A minibinder against a mycobacterial DUF3060 domain-containing protein

The surface that this binder covers is a row of short strands and the loops beside them, on a DUF3060 domain-containing protein from Mycobacterium. Glycine and asparagine are common there, alongside a few hydrophobic and charged side chains. All structures and binding outcomes described here are computed, and none has been checked by experiment.

Target sequence: MNYGSMGTTTNLDCATGKSLNVAGSDNTLTVTGSCSTVNIGGTNNKITLDKVEKRITVLGMNNTITYKDGDPKVDNLGSDNTINKGS

Starting binder, 94 residues: MRVKLKLRLFKKDGKIKGEILFDDSVPEEIRYILRSNVAGFLGLNTEIPEIEDPAVKKMVKLFNKNHSKGFMKIIKQNLPSLEIDMDFDLDLLN

In silico complex, binder last:
Amino acid sequence: MNYGSMGTTTNLDCATGKSLNVAGSDNTLTVTGSCSTVNIGGTNNKITLDKVEKRITVLGMNNTITYKDGDPKVDNLGSDNTINKGS
Amino acid sequence: MRVKLKLRLFKKDGKIKGEILFDDSVPEEIRYILRSNVAGFLGLNTEIPEIEDPAVKKMVKLFNKNHSKGFMKIIKQNLPSLEIDMDFDLDLLN
């Protein structure tokens, strides 16, 4: 599942085990369901996820990622990104 | 191993265009990782490879840390172009 937009506020659904790729900038995303892998690029995206199972990889800059459940591998390879477990 | 490249980004027809010229000694696996990193940083919709080698992760992190402000300036159209030279010794990062 690929989401690449600018300045949007949107709900997405990984359902059971979809992977998510986020691009673009200034997006606020609420992601329901259980994601397998999550890749975030671009800038200033704010992403809240219910559950991530396998991996989170973050490139780009000033992205904020929060996941409520899961124990994924976390690769923060970009600049000034924040990845936290919790709400 | 030495990873050497030249990256050029420029605006054409309202879009960011770019090329990366790798030294001949850079393996294709490393070239793919670096192309994917630049595309991901620019917010282009691309697949991001899983990177298991710690030295390669450090190289990517350093590259992004060193050039994030330049990338932001060309994205926000404060610069017409951006040129970056990279020369990392992976043996020193490991």

The binder initially meets the target through two helices and an intervening loop. F41, in its first helix, rests on target G60 and M61, while loop residue I48 lies across target N39, T57 and L59. From the second helix, K57, V60 and K61 gather around target L77, and M72 covers target T43 and M61. Each round mutates the incumbent, the best binder so far, and is judged against it.

Round 1 combines F41Y and K61F, which are predicted to diminish binding sharply. No reliable complex emerges, and the starting design stays. A hydroxyl may sit poorly against target G60 and M61, or a rigid ring may fit target L77 less well than a flexible lysine, but the two effects cannot be separated.

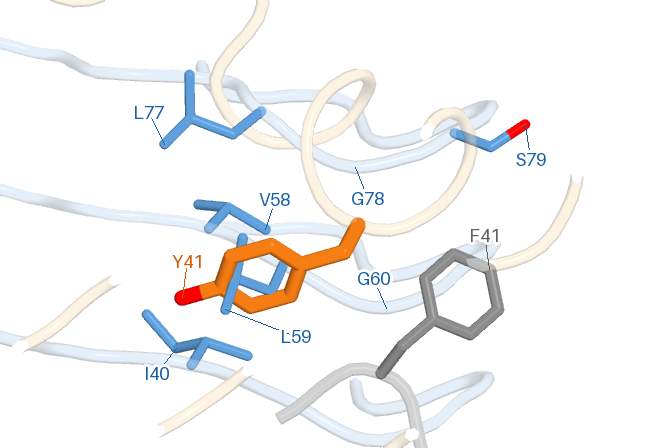
F41Y laid onto the earlier pose near target L59, G60 and L77, with the old side chain gray, the new one orange and target residues blue, as in all close-ups. Only one of the repeated predictions is pictured each time, with dashes for its possible hydrogen bonds; only those that persist from model to model count as bonds in the text.

In round 2, S68A and M72E together are predicted to boost binding. Binder S68 only grazed target M61 and S79, whereas alanine settles against M61, a plausible match of nonpolar groups. Glutamate keeps the methionine's contacts with target T43 and M61. Farther along the helix, I75 now reaches target G24, and K76 touches target S25 and forms a salt bridge with D26, although binder E50 no longer packs against target R55. Neither mutation can take sole credit, and both are carried forward.

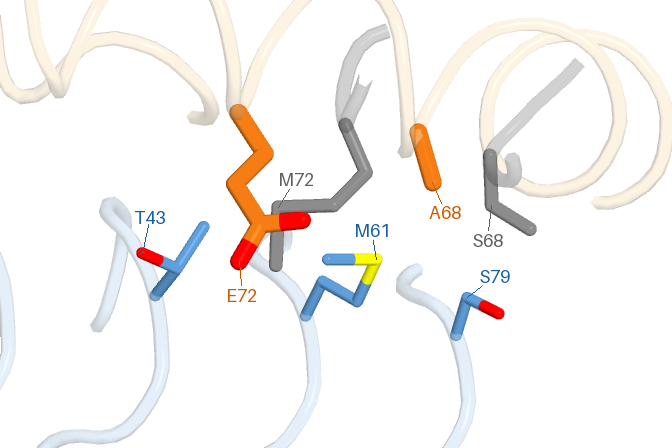
M72E and S68A with target T43, M61 and S79.

Round 3 introduces K76E, and a steep fall in binding is predicted. The binder loses any dependable placement. Since the lysine paired with target D26, the likely cause is that an attraction has become a repulsion between two carboxylates.

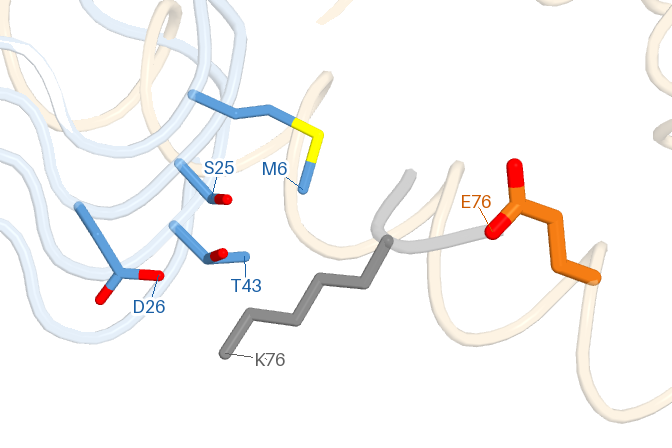
K76E overlaid on the earlier pose beside target S25 and D26.

G40Y and E50R, in round 4, are expected to diminish binding greatly. Where glycine hardly met the target, tyrosine lies against its N39 and L59. Arginine, however, gives up the salt bridge that E50 now makes with target K73 and brings a positive charge close to target R55. The binder shifts, gaining a few contacts but losing the hydrogen bond from its I48 to the R55 backbone and the salt bridge from its K57 to target D75. Either repulsion or added bulk could drive the shift.

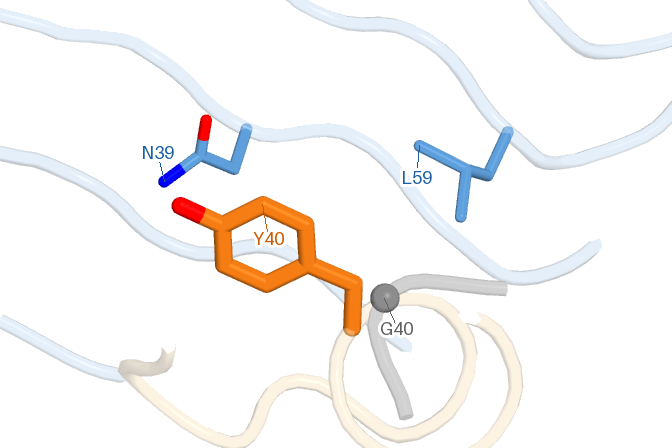
G40Y with target N39 and L59.

Round 5 pairs P49M with I75L, for a large predicted loss of binding. The proline, in the binder's loop, took part in a backbone hydrogen bond with target R55, and the isoleucine rested on target G24. The variant has no convincing docked structure. Removing proline may loosen the loop, and leucine branches differently from isoleucine, but neither change is tested alone.

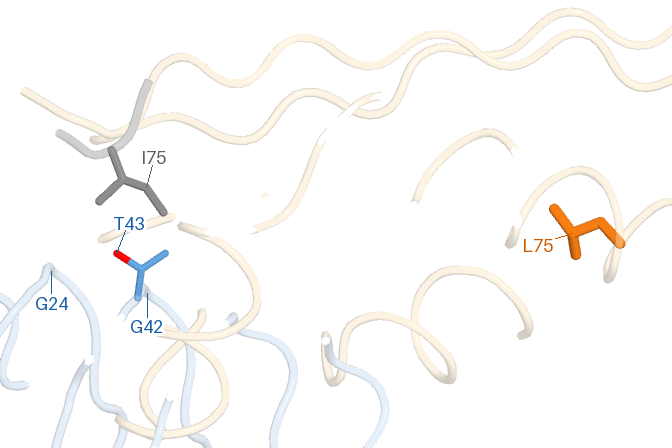
I75L placed on the earlier pose near target G24, G42 and T43.

F41W, the sole mutation of round 6, is predicted to boost binding and enters the incumbent. Phenylalanine lay on target L59 and G60, with a backbone hydrogen bond to G42. Tryptophan keeps L59 and G60 and extends onto target G41, while binder E72 gains a hydrogen bond to target T43. Glycines leave the backbone exposed, so the broader ring probably covers this flat patch more completely.

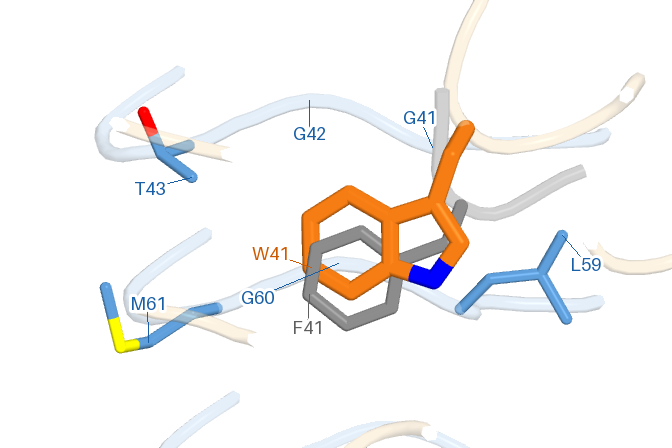
F41W with target G41, G42, T43, L59, G60 and M61.

With E72L in round 7, predicted binding drops severely, and no trustworthy complex forms. The glutamate made hydrogen bonds to target T43 and N44 while lying against T43 and M61. Leucine cannot make those bonds. Because methionine was tolerated here in the starting design, leucine's shorter, branched shape may matter as well.

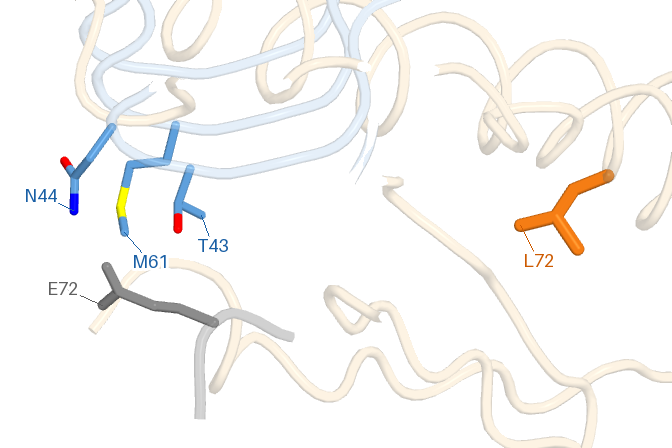
E72L superposed on the earlier pose by target T43, N44 and M61.

Round 8 tries E72R, which is predicted to diminish binding. Arginine leaves target T43 and N44 for a hydrogen bond to S79 and a salt bridge with D80. The binder moves too: its W41 trades target G41 and L59 for M61, its I48 loses the bond to target R55, and its K57 approaches that positive side chain. The new salt bridge apparently does not repay the disturbance.

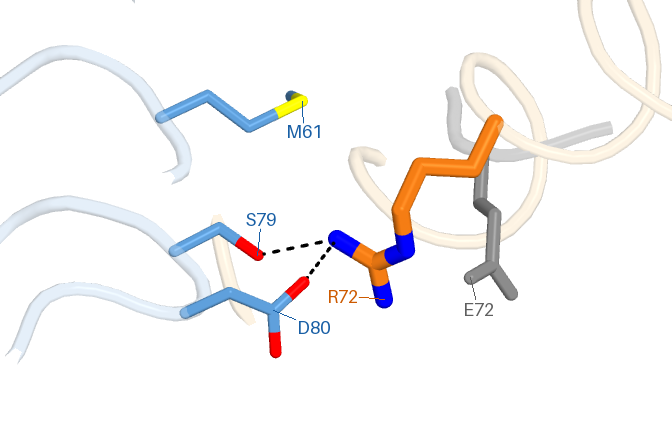
E72R with target M61, S79 and D80, the old binder laid onto the new pose.

K61R and E72K, in round 9, are also expected to diminish binding. Arginine at binder position 61 touches target L77 as lysine did. Lysine at 72 keeps target M61 but exchanges T43 and N44 for a hydrogen bond to N62 and a salt bridge with D80, and the binder docks differently. The resemblance to E72R suggests that a positive charge here draws the helix toward D80, though K61R may contribute. The incumbent keeps K61 and E72.

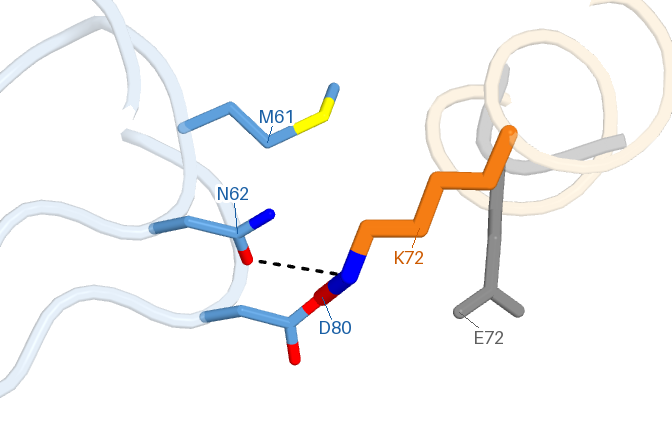
E72K with target M61, N62 and D80, the old binder laid onto the new pose.

Round 10 brings L44F and N45D to the binder's loop, with a predicted boost to binding. Phenylalanine, like leucine before it, only brushes target N21. Aspartate loses the asparagine's hydrogen bond to N21 and stays at the margin of target N2 and N21. These contacts do not explain the gain. Both mutations join the incumbent.

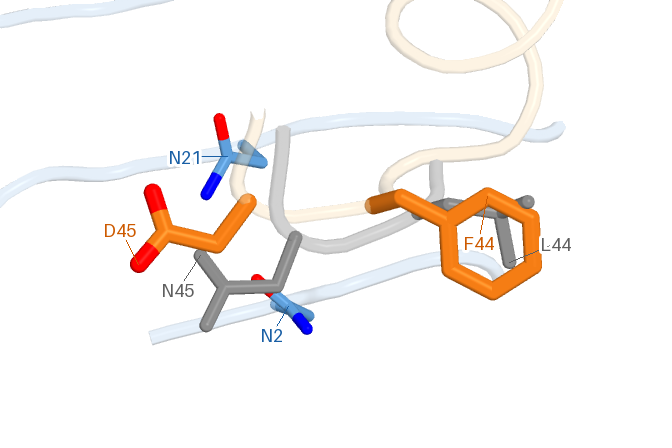
N45D and L44F with target N2 and N21.

In round 11, T46V is predicted to diminish binding drastically, leaving the binder without a credible position. The threonine was involved in a backbone hydrogen bond with target N39. Valine is nearly the same shape but lacks the hydroxyl, which may therefore support that bond or the conformation of the loop.

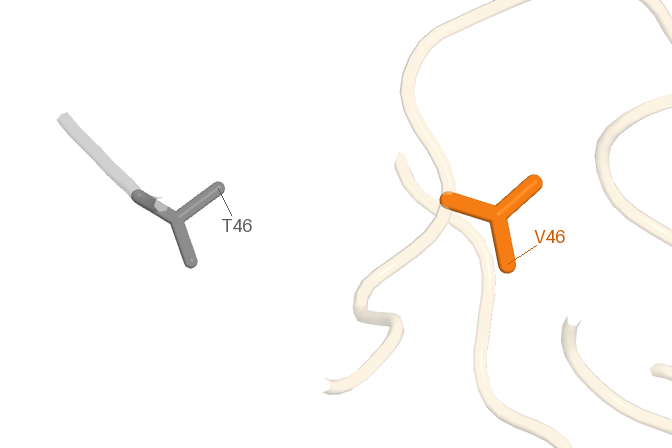
T46V laid onto the earlier pose, with no target residue close enough to be drawn.

Round 12 joins W41F to H67M, and the prediction is for much weaker binding, with no settled complex. In the incumbent, the tryptophan now spans target G41, G42, T43, L59 and G60, whereas the histidine has no consistent partner. The smaller ring is thus the likelier cause, although this pair cannot establish it.

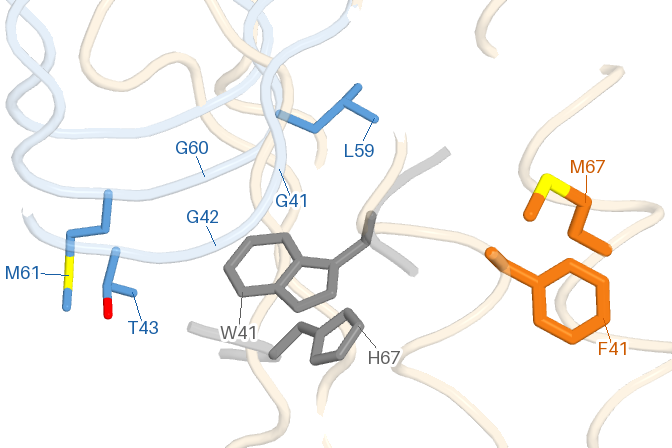
W41F and H67M overlaid on the earlier pose, with target G41, G42, T43, L59, G60 and M61.

N37T with W41F, in round 13, is likewise predicted to diminish binding heavily. Binder N37, in the first helix, only skirted target L59 and L77, so threonine has little direct contact to disrupt. The broad tryptophan is again removed, and again no clear binding mode is found.

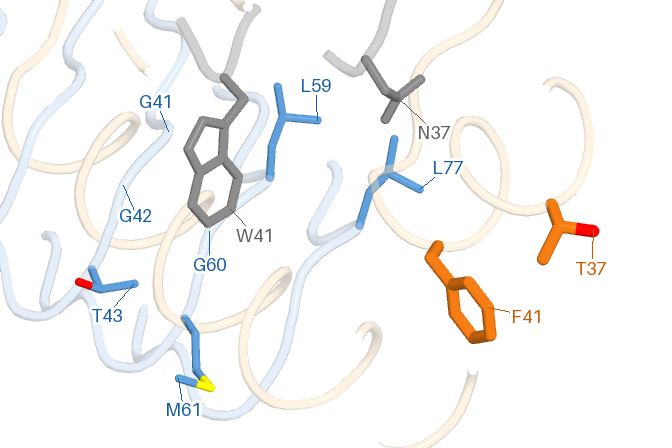
W41F and N37T on the earlier pose, with target G41, G42, L59, G60 and L77.

For W41F and K69E in round 14, the expected loss of binding is again large, and the docking is unresolved. Binder K69 made only glancing contact with target M61, so its charge reversal is hard to judge alongside the loss of the tryptophan.

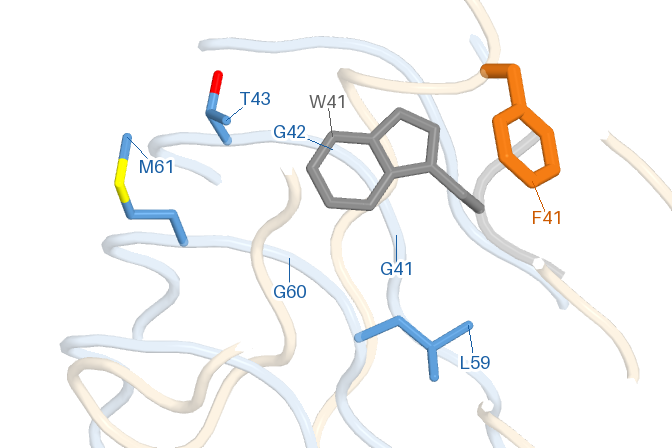
W41F from round 14 on the earlier pose, with target G41, G42, T43, L59 and G60.

Round 15 makes W41F alone, which is predicted to diminish binding strongly and yields no reliable complex. Losing the ring that covers target G41, G42, T43, L59 and G60 is therefore sufficient, and the three preceding rounds say little about H67M, N37T or K69E. Earlier incumbents did dock with phenylalanine, so the dependence on tryptophan seems to have grown as the loop changed.

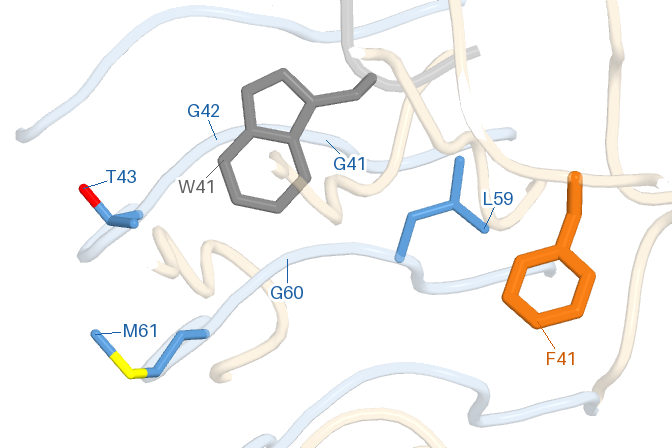
The single mutation W41F on the earlier pose, with target G41, G42, T43, L59 and G60.

D45T and T46L, in round 16, bring a major predicted decline in binding, and the binder cannot be placed with confidence. The aspartate was peripheral to target N2 and N21, while the threonine held the backbone hydrogen bond with target N39. As with T46V, position 46 loses its hydroxyl, which may suffice, though D45T could share the blame. The incumbent is unchanged.

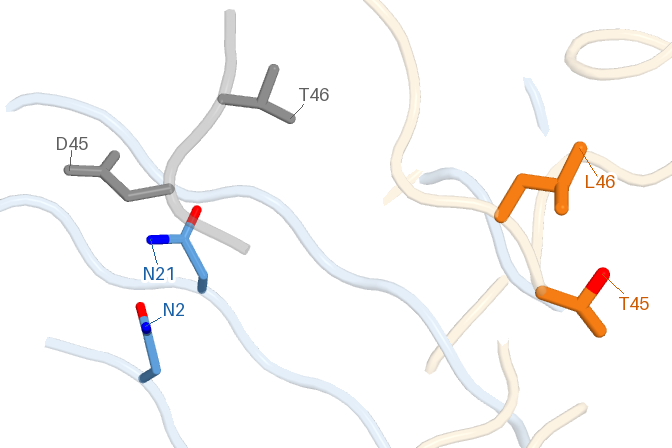
D45T and T46L laid onto the earlier pose near target N2 and N21.

The best design overall is that of round 10, carrying F41W, L44F, N45D, S68A and M72E. It has a confidently modelled interface and is predicted to bind far better than the starting binder.

Final sequence: MRVKLKLRLFKKDGKIKGEILFDDSVPEEIRYILRSNVAGWLGFDTEIPEIEDPAVKKMVKLFNKNHAKGFEKIIKQNLPSLEIDMDFDLDLLN

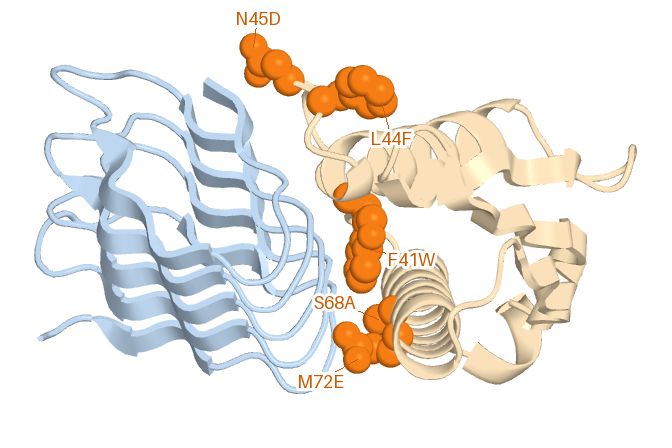
The whole final complex, with the target pale blue, the binder pale orange and the side chains that differ from the start as orange spheres.

Against this target, the predictions favor a broad aromatic side chain at binder position 41, with tryptophan covering the glycine-rich patch beside target L59. They favor glutamate at 72, where it can lie on target T43 and M61 and hydrogen bond to N44, and a positive residue at 76, near target D26. In the loop they favor threonine at 46, by target N39, with I48 over target T57 and L59 and E50 paired with target K73. Binder F44 and D45 are favored as a pair, for reasons the contacts leave open.

The second helix completes the modelled interface, although these positions are not tested singly. Its K57 pairs with target D75, its V60, K61 and N64 surround target L77, its small A68 meets target M61, and its F71 and I75 cover target M6. The predictions argue against shrinking W41 in this design, making position 46 hydrophobic, putting leucine or a positive charge at 72, or placing like charges near target D26 and, less certainly, R55.